Substitutions in a minibinder against a tail assembly chaperone

The target was a tail assembly chaperone, with this sequence: MSQTTITINGNQYDLKVTFKFLSAFGIVKNDFENNIETMGNIVMGIVGGDPYALVKALSAMSGKDEETVQSDIENADDLDQVFESVENLLVTSPLTKTTVSKIIKPIKDMFDNMDKKMEEAMADKSLPASSNTPA

The starting binder had this sequence: DERREKRLRRLASFRRFARTLSDLVLSLLIDRLEARGGITPREFERLIGVLGDLSKDFRRELNEALAELVDEYDKREERRDD

Co-folded model of the target and the binder:
Amino acid sequence: MSQTTITINGNQYDLKVTFKFLSAFGIVKNDFENNIETMGNIVMGIVGGDPYALVKALSAMSGKDEETVQSDIENADDLDQVFESVENLLVTSPLTKTTVSKIIKPIKDMFDNMDKKMEEAMADKSLPASSNTPA
Amino acid sequence: DERREKRLRRLASFRRFARTLSDLVLSLLIDRLEARGGITPREFERLIGVLGDLSKDFRRELNEALAELVDEYDKREERRDD
């Protein structure tokens, strides 16, 4: 079972994906459609950098209440590695990896492609009329 | 039969979900574009078209992933129950 330990605002978080995590999000046996959609919303929030999604995930993974997690996040210097740690747990944990590994790729591709496409579109504006591969 | 109809209902539900997510994605991408600044109205309109295309590609890819997930889930349930 995948788990990790991180530090947020000087406080240690032992993160793991358990059945308690699943229950916190309303993921229950025999509700396949709800479970996939709920997992999709979690992954979208985490990959998209939504701090409220991060609070819920950290609370469910650590057992700490949401108010405590909110305070630690508000006072943290950088959340990028925290988001990445949560994402990695969802991708690698036995209880979530089958669903997450399928749906996370289009989500990550979309955000990556947005930056690439916007850079390409803006580059046409700022380059000379000649080729966009100048020396 | 009933199994085929259940699969079709699942896929229909997931197509609605993928549409909802792609609409959310497009909204988030437009917000990021607006926050950037320094963009003429003509450039903004062109970039909105680019974001629309990204949203359509995302929706297609997500629908494909969800369909594969339905197929894999059905196969696992058959082996586990049999």

All structures and changes in binding described here were computational predictions, and none was checked by experiment.

The first variant, L29P/L69R, was predicted to bind much more weakly than the starting design, which served as the template, meaning the best design so far. L29, in the binder's first helix, had rested against the target's M110 and M114, and L69, in the second, against its I36, T99 and K102. The variant could not be placed reliably. Proline disrupts helices and arginine brings positive charge toward the target's K102, so either could have been responsible.

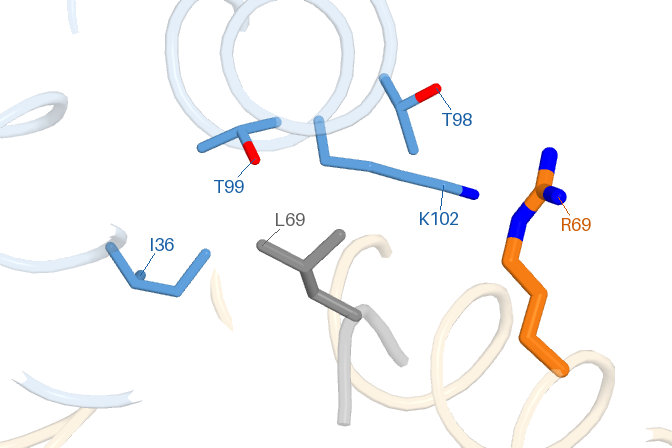
L69R overlaid on the template's pose beside target I36, T98, T99 and K102, with the old side chain gray, the new one orange and target residues blue. Each close-up shows one of several predicted models, with close polar atoms joined by dashes; the text counts only contacts that most of the models share.

With R10Y/L33Q, computed binding went down sharply. The binder's R10 had touched the target's F32 and formed a salt bridge with its E33, while the binder's L33 had met the target's M118. No dependable pose emerged. Tyrosine cannot supply the charge, and glutamine is a polar partner for methionine, but the two effects were not separated.

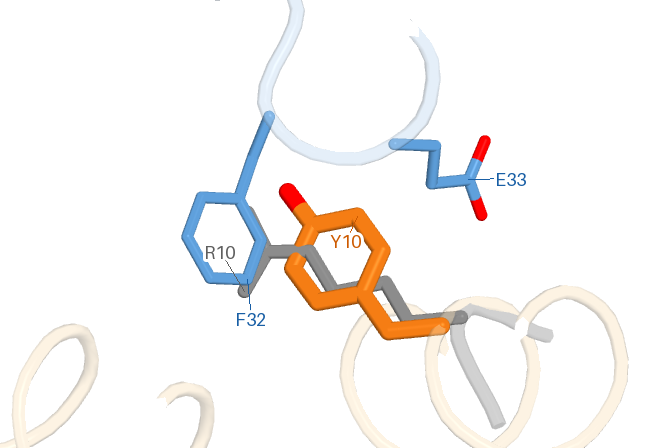
R10Y beside target F32 and E33.

F14E/L24I was predicted to destabilize the complex severely. The binder's F14 had lain across the target's F32, E33, I36 and E37, whereas its L24 had no consistent partner. The variant's placement was uncertain. F14E seemed the likelier cause, since it exchanged an aromatic ring for a negative charge beside target glutamates.

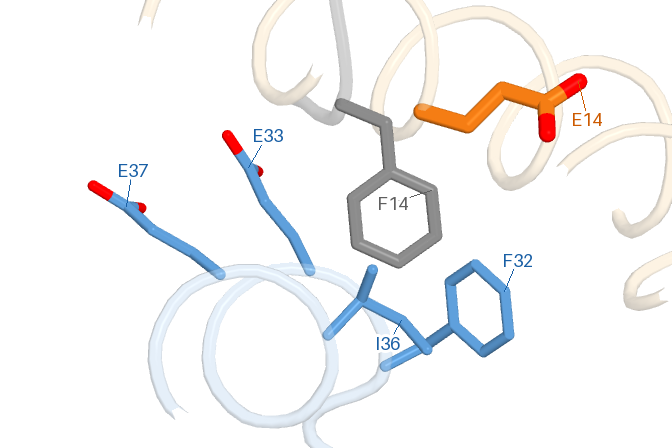
F14E beside target F32, E33, I36 and E37.

Computed binding fell steeply for L54I/F58V, leaving no trustworthy pose. In the template's second helix, L54 had contacted the target's N113, M114 and K117, and F58 its M44, P106, I107 and M110. Both replacements were hydrophobic, but they branch close to the backbone and suit helices less well, and valine has much less reach than phenylalanine. Either change may have spoiled the fit.

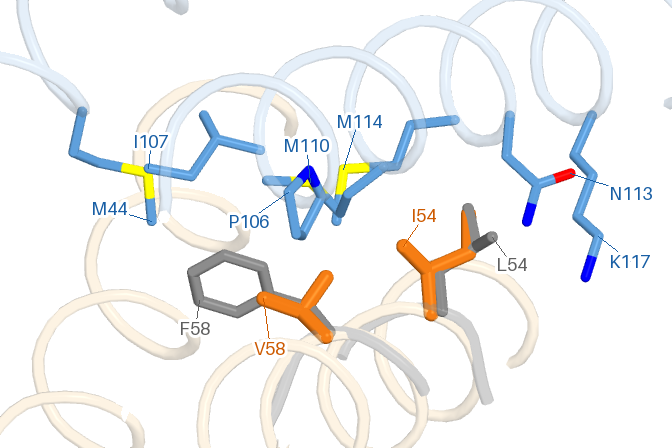
L54I/F58V beside target M44, P106, I107, M110, N113, M114 and K117.

The S13Y/F14Y variant was predicted to bind far more weakly. The binder's Y13 kept serine's hydrogen bond to the target's E37 and also touched its E33. The binder's Y14 still met the target's F32 and I36 but lost E33 and E37, and the salt bridge from binder R10 disappeared. The added bulk may have disturbed this patch, though neither tyrosine was tested alone.

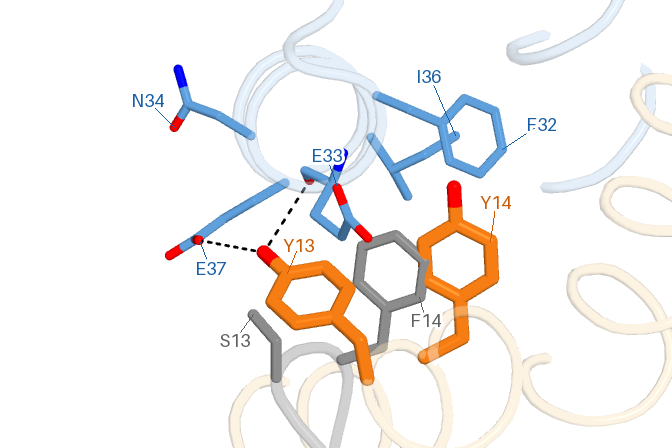
S13Y/F14Y beside target F32, E33, I36 and E37.

L62Q made computed binding drop sharply. The binder's L62 had sat against the target's I103, and with glutamine no reliable pose was found. This single substitution suggested that the site needed a nonpolar side chain, since an amide pressed against isoleucine gives up water without gaining a hydrogen-bond partner.

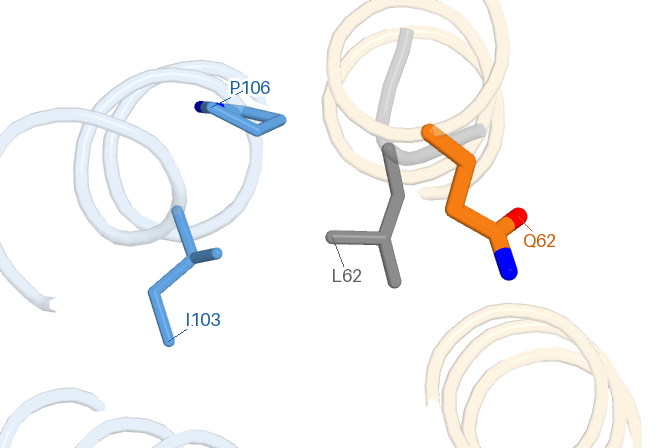
L62Q overlaid on the template's pose beside target I103 and P106.

I39M/Y73H was predicted to bind more tightly and became the template. In the binder's loop, I39 had lacked a regular partner, whereas M39 reached the target's M122. The binder's H73 touched the target's F32, as tyrosine had. Elsewhere, binder L33 took up contact with target M114 as binder R32 lost it. The longer, flexible methionine plausibly extended the hydrophobic interface, but the gain belonged to the pair.

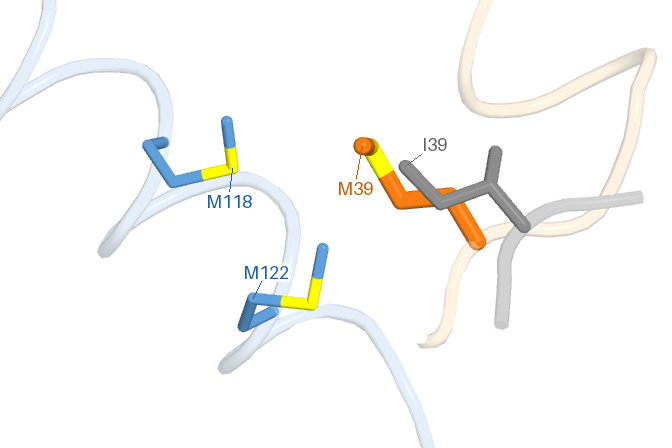
I39M beside target M118 and M122.

On this template, L62Q was predicted to destabilize the complex greatly. The binder's leucine had been touching both I103 and P106 of the target, and the glutamine variant again lacked a credible pose. The improvements elsewhere apparently could not offset a polar group at this site.

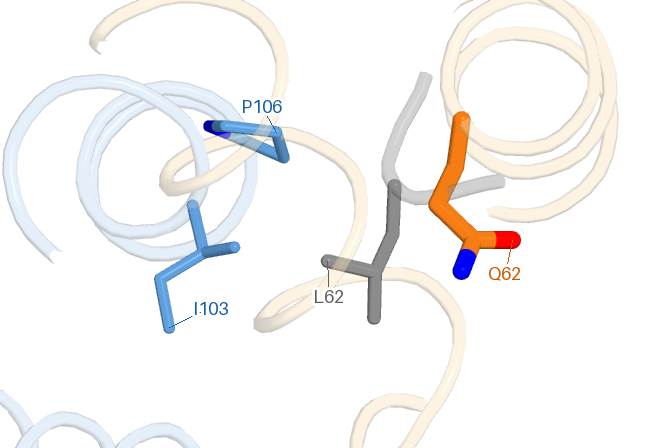
L62Q overlaid on the template's pose next to target I103 and P106.

R80K left computed binding essentially unchanged, and the template was kept. Neither arginine nor lysine, near the end of the binder's second helix, engaged the target consistently, and the swap preserved the charge. A new contact between binder L28 and target G48 brought no evident benefit.

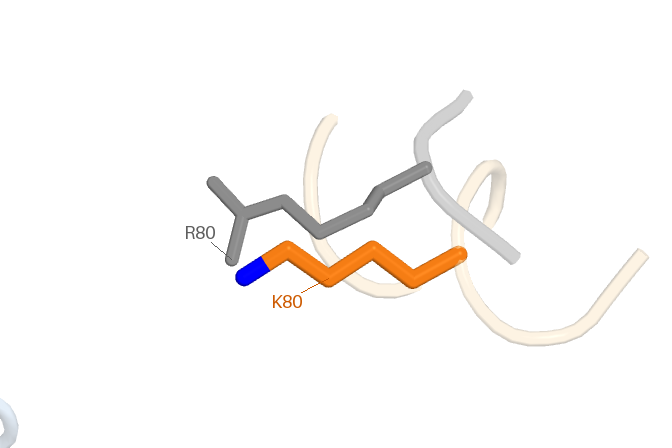
R80K, with no target residue near enough to be drawn.

L29M/L62M was predicted to bind about as tightly as the template and was not carried forward. The binder's M29 retained the target's F111 and M114 but exchanged M110 for M118. The binder's M62 added the target's I107 to I103 and P106. Binder R32 gained a salt bridge with target D115, while binder L33 and L54 lost hydrophobic contacts. Methionine's tolerance at position 62 supported the idea that nonpolar character mattered more there than leucine's exact shape.

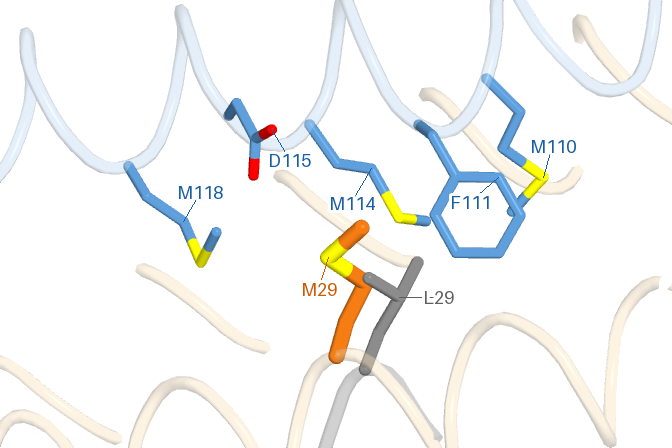
L29M beside target M110, F111, M114, D115 and M118.

For L54D/H73I, computed binding went down heavily and the pose became uncertain. The binder's L54 had lain against the target's M110, N113 and M114, and its H73 against the target's F32. A short, charged aspartate among methionines was the more obvious liability, although losing the ring at position 73 could also have contributed.

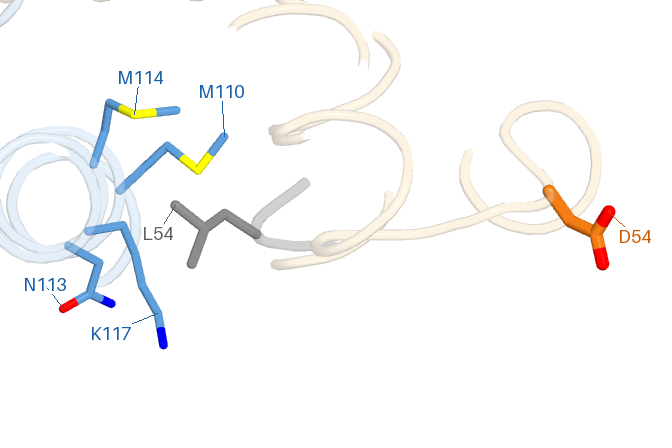
L54D overlaid on the template's pose beside target M110, N113, M114 and K117.

F17Y/E61Q had little effect on computed binding and was not retained. The binder's F17 had touched the target's E37 and G40; Y17 kept E37 and made hydrogen bonds to the backbone of E37 and to N41. The binder's Q61 stayed against the target's P106 and removed a negative charge near its D109. These apparent gains may have been cancelled as binder L33 and L51 lost target M114, and binder L54 lost target M110.

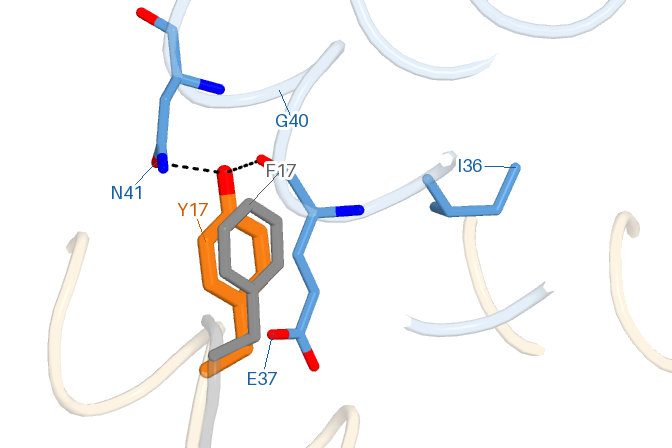
F17Y beside target I36, E37, G40 and N41.

The L69K variant was predicted to bind much more weakly. The binder's L69 had nestled among the target's I36, T98, T99 and K102, and the lysine variant had no well-defined placement. A positive charge probably suited neither the hydrophobic contact nor the neighbouring target lysine. The same reasoning fitted the earlier arginine, but here the substitution stood alone.

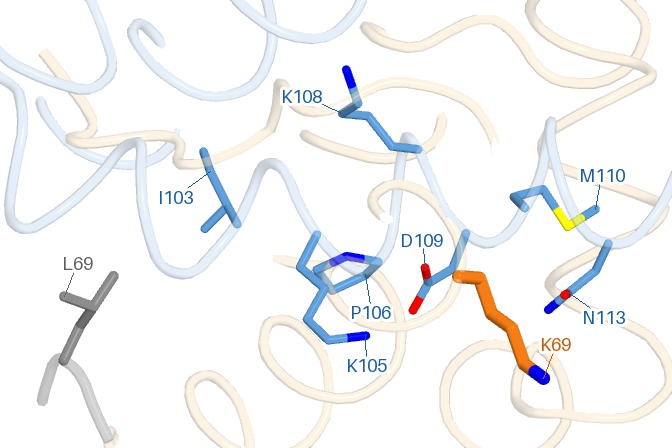
L69K overlaid on the template's pose, with target I103, K105, P106, K108, D109, M110 and N113 drawn.

F58Y/V70I was predicted to destabilize the complex substantially. The binder's Y58 kept phenylalanine's contacts with the target's P106, I107 and M110, and its I70 touched the target's F32 as valine had. The first helix made different contacts, however: binder F14 lost target F32 and E37, while binder L21 gained target I107 and M110. A hydroxyl in nonpolar surroundings may have been costly, but the contacts did not clearly explain so large a drop.

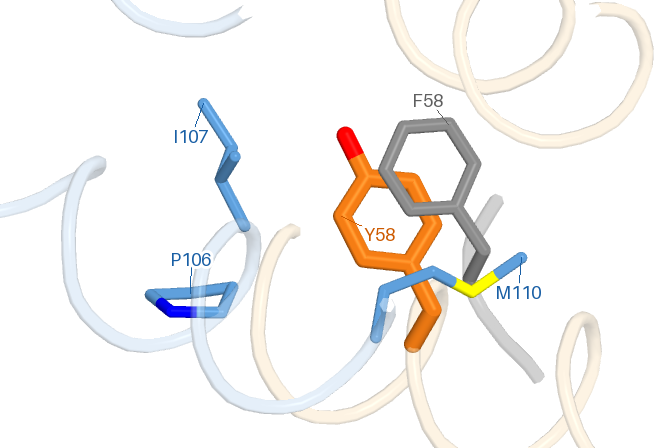
F58Y beside target P106, I107 and M110.

With L29Y, computed binding went up, and this variant became the template. The binder's leucine had contacted the target's M110, F111 and M114. Tyrosine gave up M110, kept the other two, reached D115 and M118, and formed a hydrogen bond with D115. Binder R32 lost its hydrogen bond to the backbone of target G48 and its contact with target F111. Tyrosine seemed to suit a boundary where its ring could cover hydrophobic residues while its hydroxyl met an aspartate. Methionine had also reached M118, in a paired variant, without a net gain, which pointed to the ring or the hydrogen bond as the advantage.

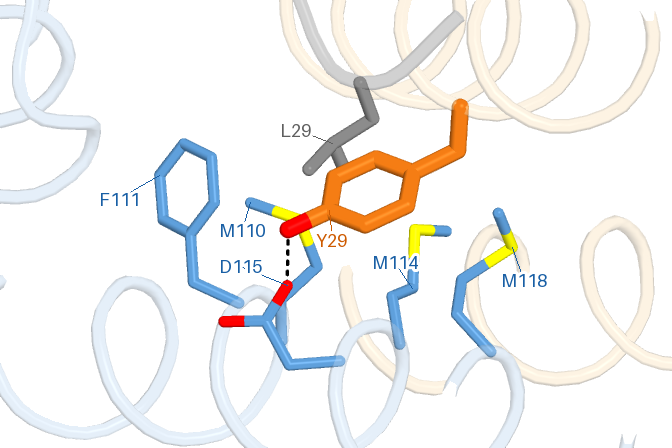
L29Y beside target M110, F111, M114, D115 and M118.

Applied to the Y29 template, L62Q was predicted to bind far more weakly. The binder's leucine had still rested on the target's I103, and its replacement once more left the pose unresolved. The apparent need for a nonpolar residue thus held across successive templates.

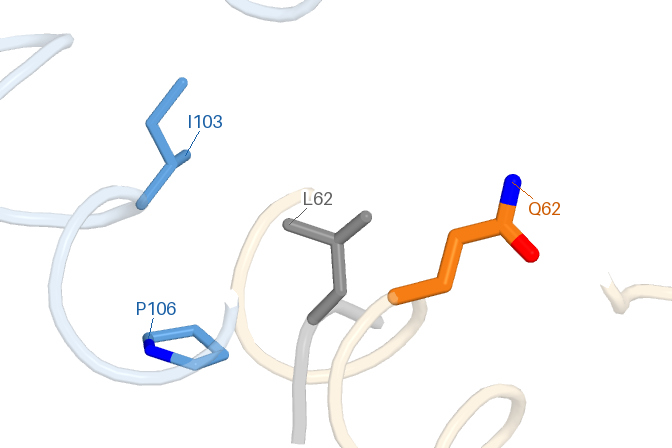
L62Q overlaid on the template's pose, with target I103 and P106 drawn.

F17L/L62Q sent computed binding down markedly, and the binder shifted on the target. Its L17 met the target's I36 and E37, where phenylalanine had covered E37, G40 and N41, and its Q62 only grazed the target's I103, P106 and I107. The hydrogen bond from binder S13 to target E37 and the salt bridge from binder E43 to target K125 were lost. Because L62Q alone had caused a large drop, little could be inferred about F17L.

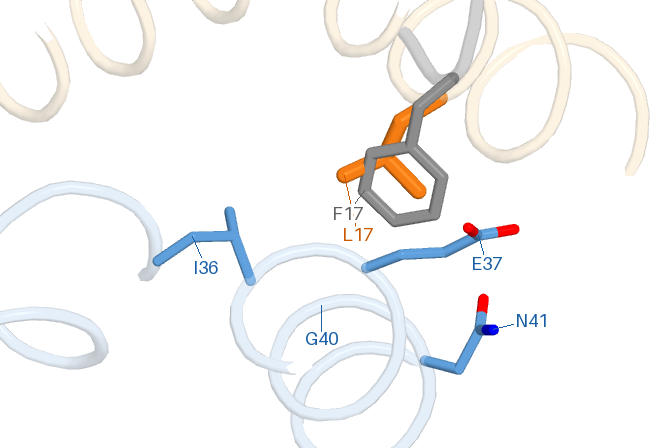
F17L beside target I36, E37, G40 and N41.

L24Q was predicted to neither stabilize nor destabilize the complex appreciably, so the template stayed. Neither side chain at this position in the binder's first helix had a lasting target contact, and a new salt bridge between binder E61 and target K105 made no evident difference. The leucine-to-glutamine exchange that was costly at position 62 was probably harmless here because it lay outside the contact surface.

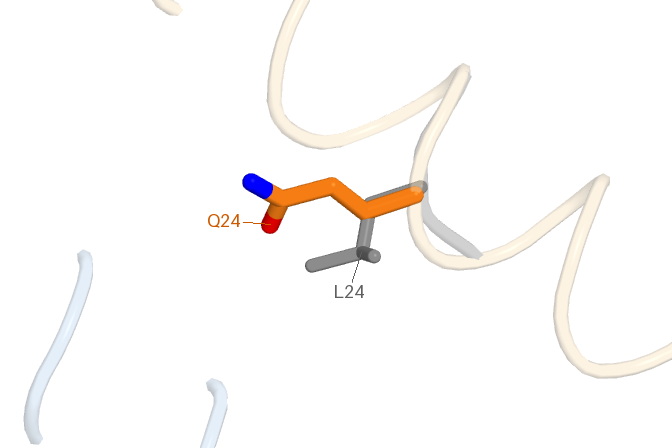
L24Q, with no target residue close enough to be shown.

Computed binding held roughly level with V25I, which was not kept. The binder's V25 had touched the target's M44, M110, F111 and M114. Isoleucine retained all but M114, and binder L24 gained contact with target M44. The site appeared to accommodate a slightly larger hydrophobic residue without rewarding it.

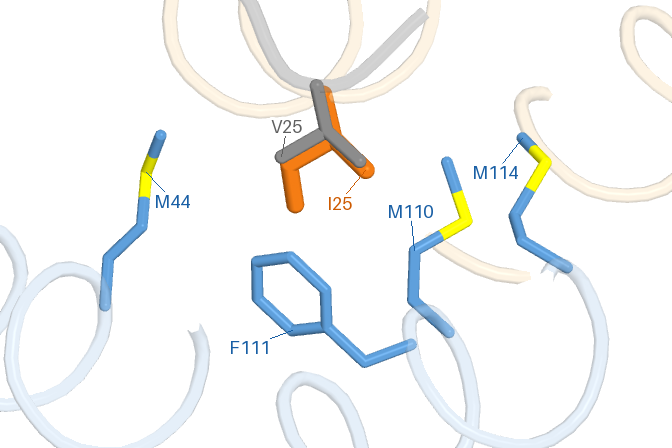
V25I beside target M44, M110, F111 and M114.

The best design overall carried L29Y, I39M and Y73H. It was predicted to bind much more tightly than the starting design, with a confidently modelled interface, and had this sequence: DERREKRLRRLASFRRFARTLSDLVLSLYIDRLEARGGMTPREFERLIGVLGDLSKDFRRELNEALAELVDEHDKREERRDD

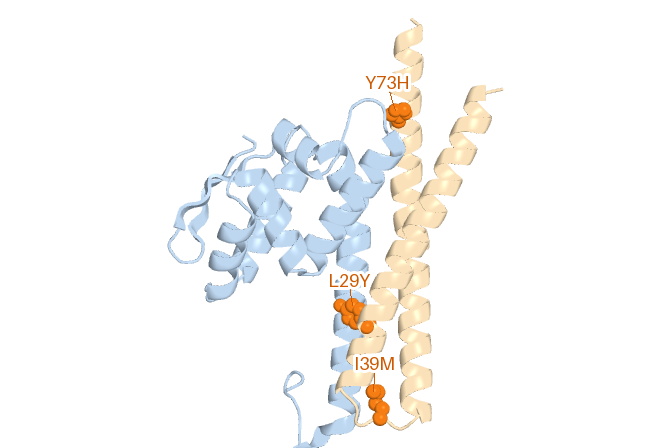
The final complex, with the target pale blue, the binder pale orange and the side chains that differ from the start as orange spheres.

For this target, the predictions favored a binder that laid hydrophobic side chains from both helices along the target's helical surface. The clearest preferences were a nonpolar residue at binder position 62 against target I103, leucine at binder position 69 beside target I36, T99 and K102, and tyrosine at binder position 29, spanning target F111, M114 and M118 and hydrogen bonding to D115. Paired substitutions gave weaker support for keeping binder F14 against target F32 and I36, L54 against target M114, and F58 against target P106, I107 and M110. Binder M39 and H73 were favored together, although M39's contact with target M122 did not persist in the final model.

Salt bridges accompanied this modelled core, joining binder R10 to target E33, binder R32 to target D115, binder E43 to target K125, and binder E68 and E72 to target K102, but their individual value was not established. Binder positions 24 and 80 tolerated change, and position 25 accepted valine or isoleucine. The predictions argued most firmly against glutamine at binder position 62 and positive charge at 69, and more tentatively against acidic residues at 14 or 54, proline at 29, and valine or tyrosine at 58.